# Reading a Nanobody Interface on GTP Cyclohydrolase 1 Feedback Regulatory Protein

How does a binder cover a surface where greasy and charged groups sit side by side? This site on the GTP cyclohydrolase 1 feedback regulatory protein of Neoptera mixes leucines and alanines with arginines and acidic residues. Burying hydrocarbon is generally favorable, whereas stripping water from a polar group costs energy unless a new partner takes its place.

The target sequence is: MEIPASLLMSSGTYAYVAVKASLHASDSAVFGLNEDEIVALVKRFDNYKKDVINGVLLKAAPIEVVNALGQLGYRVVGTTGEAEIVWTMQRDV

The starting binder, a 124-residue nanobody, is: EVQLVESGGGLVKPGGSLRLSCAASGFRISDYTMAWFRQAPGKEREFVSAIRAFDVTHYADSVKGRFTISRDNAKNSLYLQMNSLRAEDTAVYYCAAAPFGVVSVRRPENFDYWGQGTLVTVSS

Backbone model:
Amino acid sequence: MEIPASLLMSSGTYAYVAVKASLHASDSAVFGLNEDEIVALVKRFDNYKKDVINGVLLKAAPIEVVNALGQLGYRVVGTTGEAEIVWTMQRDV
Amino acid sequence: EVQLVESGGGLVKPGGSLRLSCAASGFRISDYTMAWFRQAPGKEREFVSAIRAFDVTHYADSVKGRFTISRDNAKNSLYLQMNSLRAEDTAVYYCAAAPFGVVSVRRPENFDYWGQGTLVTVSS
């Protein structure tokens, strides 16, 4: 099935973020956020370091962060890990 | 009873500015993803801008840098500041509301509540 060129030019794509933490941690690393999302989540949860390349370390448990990202339209599309877990989340752009 | 009422449309010259307002009643806009859509004659309704939880904003590429979405939760009102208007911005502008977790803000079918629209005409 071919996607029309006009759809590709006018359609959004996907944005992906990753949340990384031990399940019971009080802190979570989040990667892939854009600047507006970083500002919003840092305001909501506070952070240790705001300008880390590709990520922020939030003072929040991972499920709190995953739930907030759900309110931003993200859905979990994969998880991996044992001692530390990575939740890969996707939203439409 | 849920109601969205747009205002602020009118005739403006190219390069001019307008500010659209959307007054909401029957629900709190702070609990919803709010958006602006527009429809030009003979065209489908298209996404303009949205504001999600935590005031995260989204813009169509055609309006980025020119339009600014905002809301005032105390007045239960949504706004669209439109600067550097062009003829192609001529359309009926609609205010819309969807649940916070709506996956795509760009699809009109994902929005539960709609206003009646306000006409913006950009012409010499």

All structures here are computed, and every statement about binding rests on a prediction rather than a measurement. Numbering is sequential along each chain, with no antibody scheme applied. Each mutant is made from the running best, initially the starting design, which meets the target through its CDR2 and CDR3 loops.

## G101T

The binder's Gly101, in CDR3, hydrogen bonds through its backbone to the target's Arg75. For the G101T mutant, we'd expect binding to be far weaker than the running best's.

The model finds no reliable placement for this mutant, so there are no new contacts to read. Threonine's branched side chain may demand space or backbone angles that the loop cannot offer. Glycine stays.

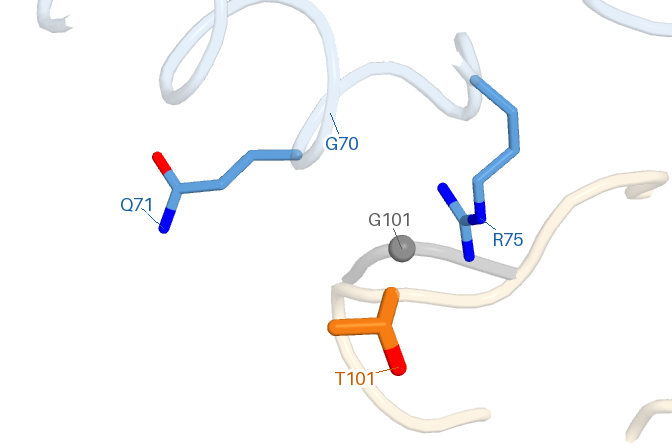
G101T is laid onto the earlier design's pose, with the old residue gray, the new side chain orange and the target's Gly70, Gln71 and Arg75 blue. Only one of the repeated predictions is pictured each time, with dashes for its possible hydrogen bonds; only those that persist from model to model count as bonds in the text.

## F100I

Next door in CDR3, Phe100 rests against the target's Gln71. Versus the running best, F100I is predicted to bind better.

Ile100 only grazes Gln71, so added contact does not explain the gain. Perhaps a large hydrophobic ring is an awkward neighbor for this polar residue. F100I is carried forward.

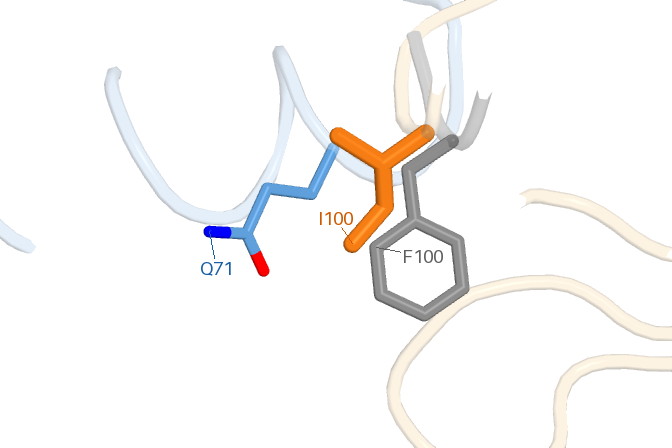
F100I is shown beside the target's Gln71.

## G101T alongside Ile100

Threonine again replaces Gly101, whose backbone still bonds to the target's Arg75. With the running best as the baseline, G101T sharply lowers predicted affinity.

Once more, no trustworthy pose emerges. The smaller neighbor apparently does nothing to accommodate threonine, and the mutation is dropped.

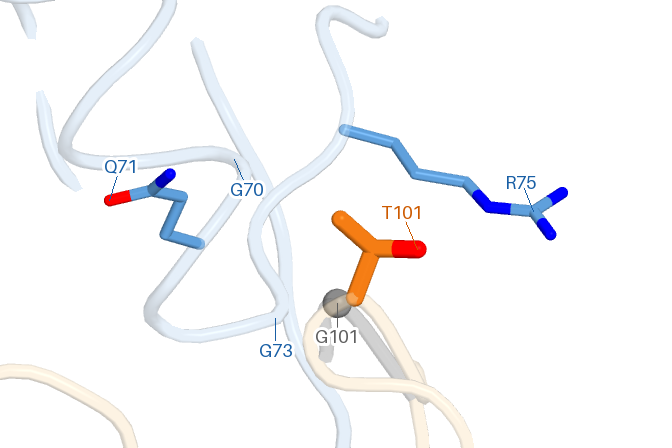
G101T appears with the target's Gly70, Gln71, Gly73 and Arg75.

## I100H

The binder's Ile100, in light contact with the target's Gln71, now becomes histidine. We'd expect this mutant to bind more strongly than the running best.

His100 also just brushes Gln71, but its neighbors change. The binder's Gly101 gains a backbone-to-backbone hydrogen bond with Gln71, while its Val103 loses contact with the target's Arg75. Histidine plausibly helps indirectly, by letting the loop's main chain settle against the target. I100H joins the running best.

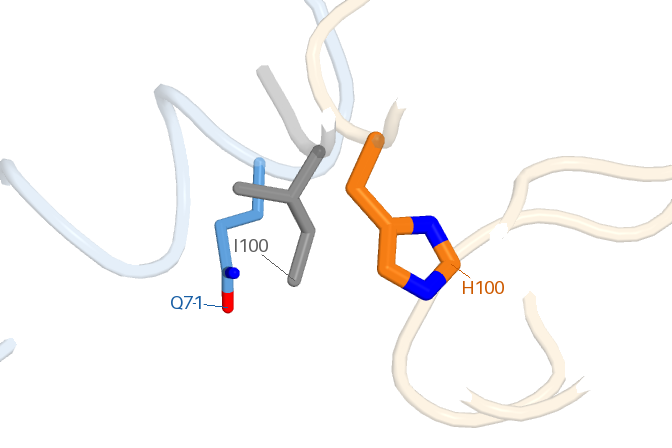
I100H is shown beside the target's Gln71.

## F54L

In CDR2, Phe54 lies against the target's helical residues Arg44, Ala68, Gln71 and Leu72. Versus the running best, F54L binds worse in the prediction.

Leu54 keeps Arg44 and reaches the target's Ala40, but gives up Ala68, Gln71 and Leu72. Elsewhere, the binder's Val103 regains the target's Arg75. The broad aromatic ring probably spans this patch in a way that leucine cannot, and Phe54 is retained.

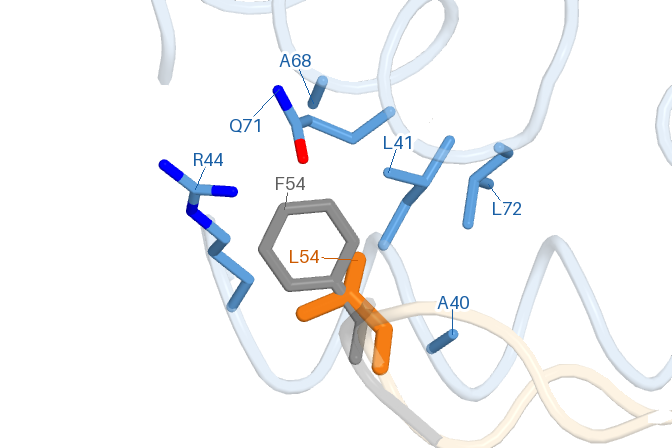
F54L is drawn among the target's Ala40, Leu41, Arg44, Ala68, Gln71 and Leu72.

## G101L

The binder's Gly101 now makes backbone hydrogen bonds to the target's Gln71 and Arg75. Taking the running best as the baseline, G101L greatly lowers computed affinity.

The mutant cannot be placed with confidence. Leucine branches farther from the backbone than threonine and has no hydroxyl, which suggests that the trouble lies in added bulk or lost flexibility. Glycine remains.

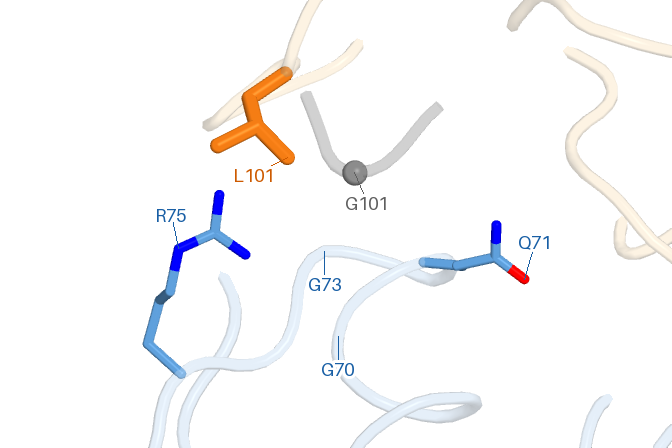
G101L is laid onto the earlier design's pose near the target's Gly70, Gln71, Gly73 and Arg75.

## R52L

Arg52, in CDR2, leans on the target's Leu72 and hydrogen bonds to its backbone. For R52L, we'd expect binding on par with the running best's.

Leu52 keeps the packing but cannot make the hydrogen bond. That bond may be worth little overall, as often happens when water can satisfy the same groups. The running best is unchanged.

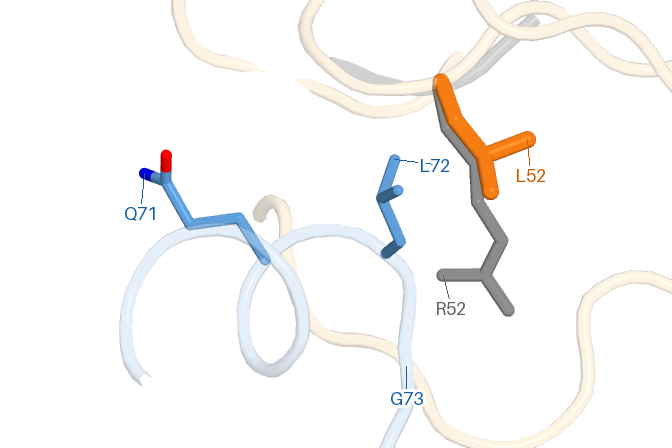
R52L appears with the target's Gln71, Leu72 and Gly73.

## R52Q

The same Arg52, with its packing and hydrogen bond to the target's Leu72, becomes glutamine. Versus the running best, R52Q is predicted to bind equally well.

Gln52 preserves both interactions without a charge. Since arginine, leucine and glutamine fare alike, their shared contact with Leu72 may be all that this position supplies. Arg52 stays.

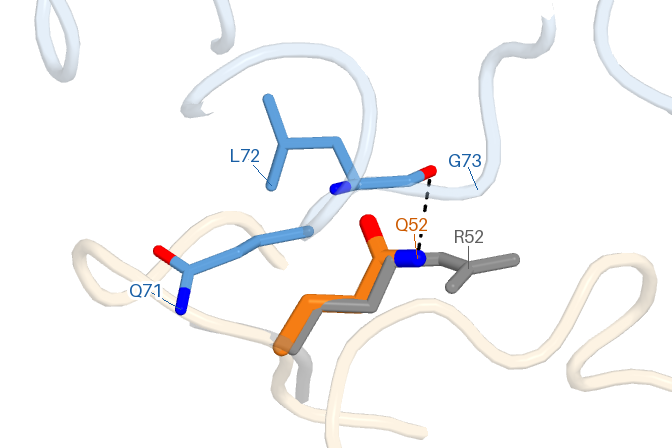
R52Q appears with the target's Gln71, Leu72 and Gly73.

## G101T alongside His100

Threonine now replaces Gly101 in the loop whose backbone bonds to both Gln71 and Arg75 of the target. Relative to the running best, G101T steeply lowers modelled affinity.

Again there is no dependable pose, and glycine is kept. The result holds with phenylalanine, isoleucine or histidine next door, so the restriction seems to belong to position 101 itself.

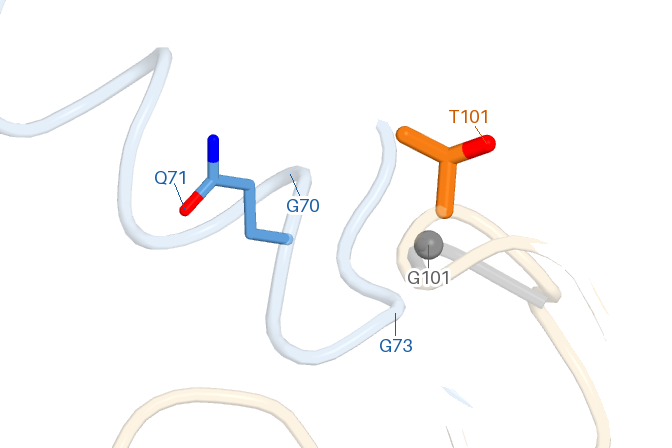
G101T is shown with the target's Gly70, Gln71 and Gly73.

## S104M

Ser104, in CDR3, sits against Asp92 on a strand of the target. For the S104M mutant, we'd expect much weaker binding than the running best's.

No convincing complex is modelled, so any explanation is tentative. A long nonpolar side chain may fit poorly where a small polar one meets a carboxylate. Serine is retained.

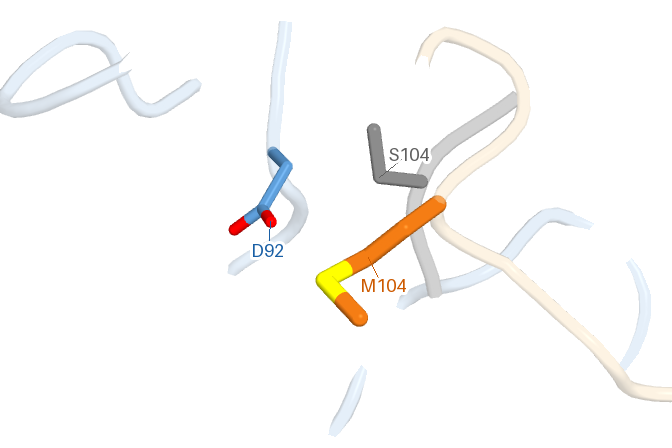
S104M is laid onto the earlier design's pose beside the target's Asp92.

## H58E

His58, in CDR2, makes only glancing contact with the target's Arg91. Compared with the running best, H58E is predicted to bind worse.

Glu58 does form a salt bridge with Arg91, so the contacts do not explain the loss. One possibility is that partly desolvating the carboxylate costs more than the ion pair returns. His58 stays.

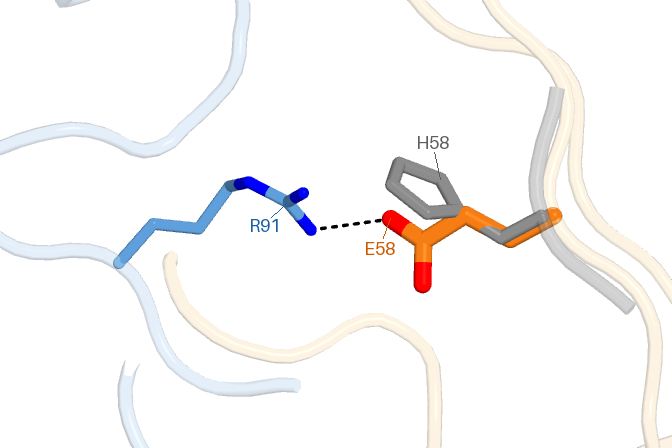
H58E is shown beside the target's Arg91.

## A53I

In the running best, Ala53 of CDR2 lightly touches the target's Gln71 and Leu72. Against that baseline, A53I lowers predicted affinity by a wide margin.

Ile53 presses on Gln71, and the binder's Val103 recovers contact with the target's Arg75, but the binder's Phe54 loses Gln71. The larger side chain likely makes its contact at the expense of its aromatic neighbor. Alanine is kept.

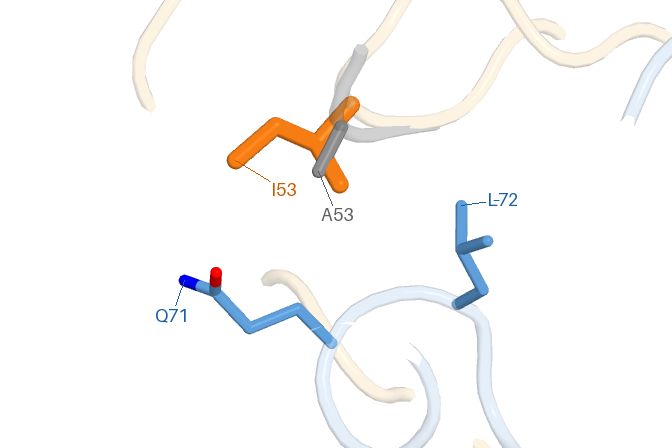
A53I appears with the target's Gln71 and Leu72.

## V103S

Val103, in CDR3, holds its hydrocarbon side chain against the target's Asp92. For V103S, we'd expect binding to be stronger than the running best's.

Ser103 maintains the contact and adds a hydrogen bond to Asp92. Giving the carboxylate a polar partner probably accounts for the gain, even though the binder's Arg52 now lies near the like charge of the target's Arg91. V103S is carried forward.

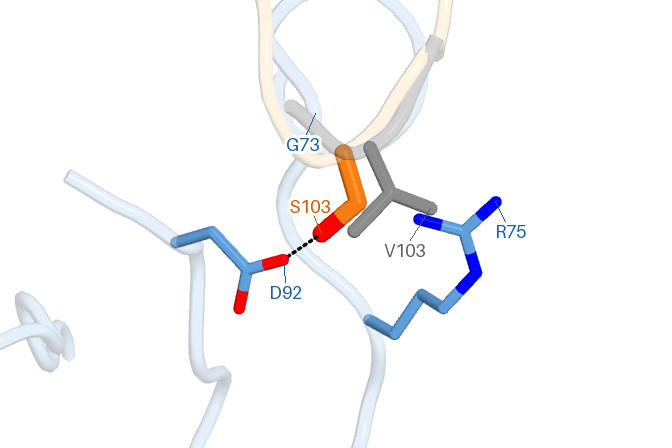
V103S is drawn with the target's Gly73, Arg75 and Asp92.

## S104K

The binder's Ser104, still resting on the target's Asp92, becomes lysine. Versus the running best, S104K is computed to bind worse.

Lys104 touches Asp92 but forms no salt bridge, and the loss comes despite relief of the close approach between the binder's Arg52 and the target's Arg91. Together with methionine, this suggests that long side chains suit the position poorly. Ser104 remains.

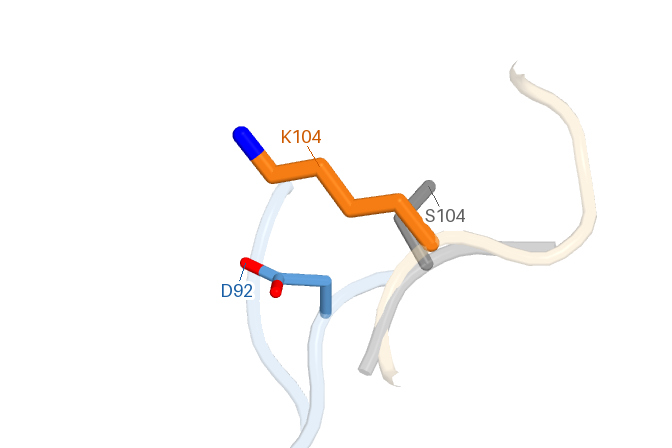
S104K is shown beside the target's Asp92.

## S103R

The binder's Ser103 touches and hydrogen bonds to the target's Asp92. With the running best as the baseline, S103R leaves predicted affinity about where it is.

Arg103 lies against the target's Arg75 and Asp92, hydrogen bonds to its Gln90 and forms a salt bridge with Asp92. The binder's Arg52 is also no longer close to the target's Arg91. The cost of ordering a flexible, positive side chain beside Arg75 may cancel these benefits. Serine stays.

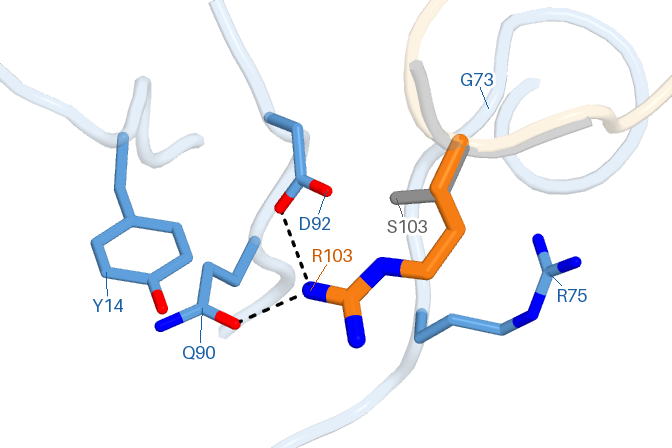
S103R is drawn among the target's Tyr14, Gly73, Arg75, Gln90 and Asp92.

## V56G

Val56, in CDR2, nestles against the target's Glu37 and Leu72. We'd expect the V56G mutant to bind far more weakly than the running best.

Its position on the target is uncertain. Glycine removes the side chain and frees the backbone, so lost packing and a looser loop could both contribute. Valine is retained.

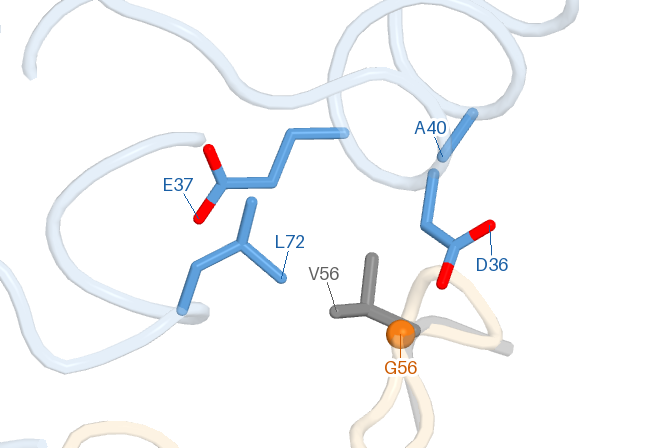
V56G is laid onto the earlier design's pose near the target's Asp36, Glu37, Ala40 and Leu72.

## A53F

The binder's Ala53, which skims the target's Gln71 and Leu72, becomes phenylalanine. Versus the running best, A53F is predicted to bind much worse.

Phe53 contacts Gln71, and the binder's Arg106 picks up the target's Val93, yet the binder's Phe54 again loses Gln71. An aromatic and an aliphatic replacement thus share the same loss, pointing to size as the likely cause. Ala53 stays.

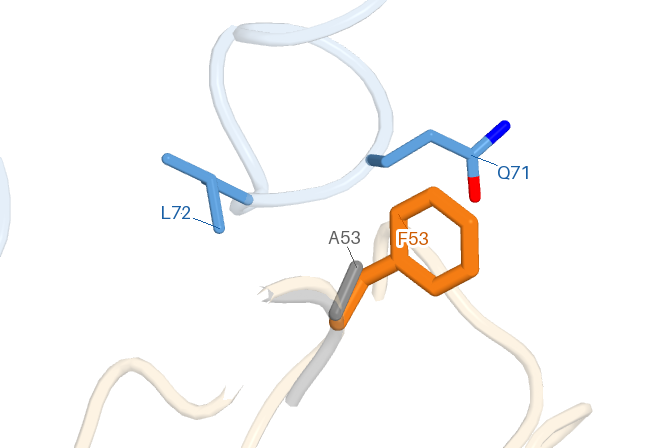
A53F appears with the target's Gln71 and Leu72.

## F100H+V103S

The overall best design differs from the start by F100H+V103S, with histidine reached by way of isoleucine. It is predicted to bind far better than the starting design, although confidence in its modelled interface is only moderate.

Its sequence is: EVQLVESGGGLVKPGGSLRLSCAASGFRISDYTMAWFRQAPGKEREFVSAIRAFDVTHYADSVKGRFTISRDNAKNSLYLQMNSLRAEDTAVYYCAAAPHGVSSVRRPENFDYWGQGTLVTVSS

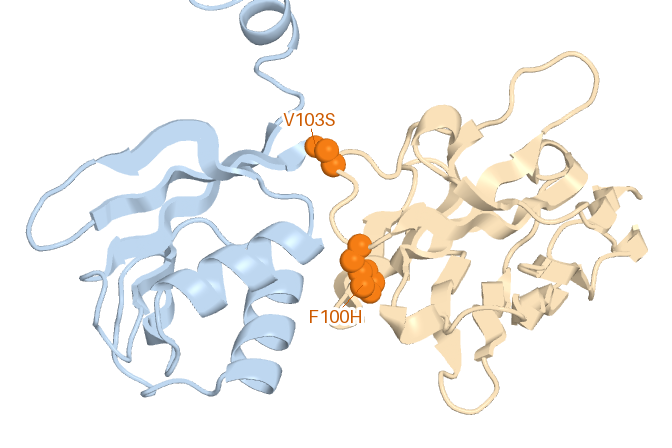
The whole final complex shows the target in pale blue and the binder in pale orange, with the F100H+V103S side chains as orange spheres.

## What this target wants from a binder

In CDR2, the predictions favor hydrophobic cover for the target's helices: an aromatic Phe54 across Arg44, Ala68, Gln71 and Leu72, and Val56 against Glu37 and Leu72. Binder position 53 does best small, while position 52 accepts arginine, leucine or glutamine.

In CDR3, they favor glycine at 101, its backbone bonded to the target's Gln71 and Arg75, with histidine beside it at 100. Facing the target's Asp92, they prefer a hydrogen bond donor at 103, either serine or arginine, and a compact serine at 104.

The predictions argue against bulk at binder positions 53, 101 and 104, against trimming Phe54 or Val56, and against glutamate at 58. They also caution against choosing a mutation for one attractive contact, since even a new salt bridge can leave expected binding unchanged or weaker.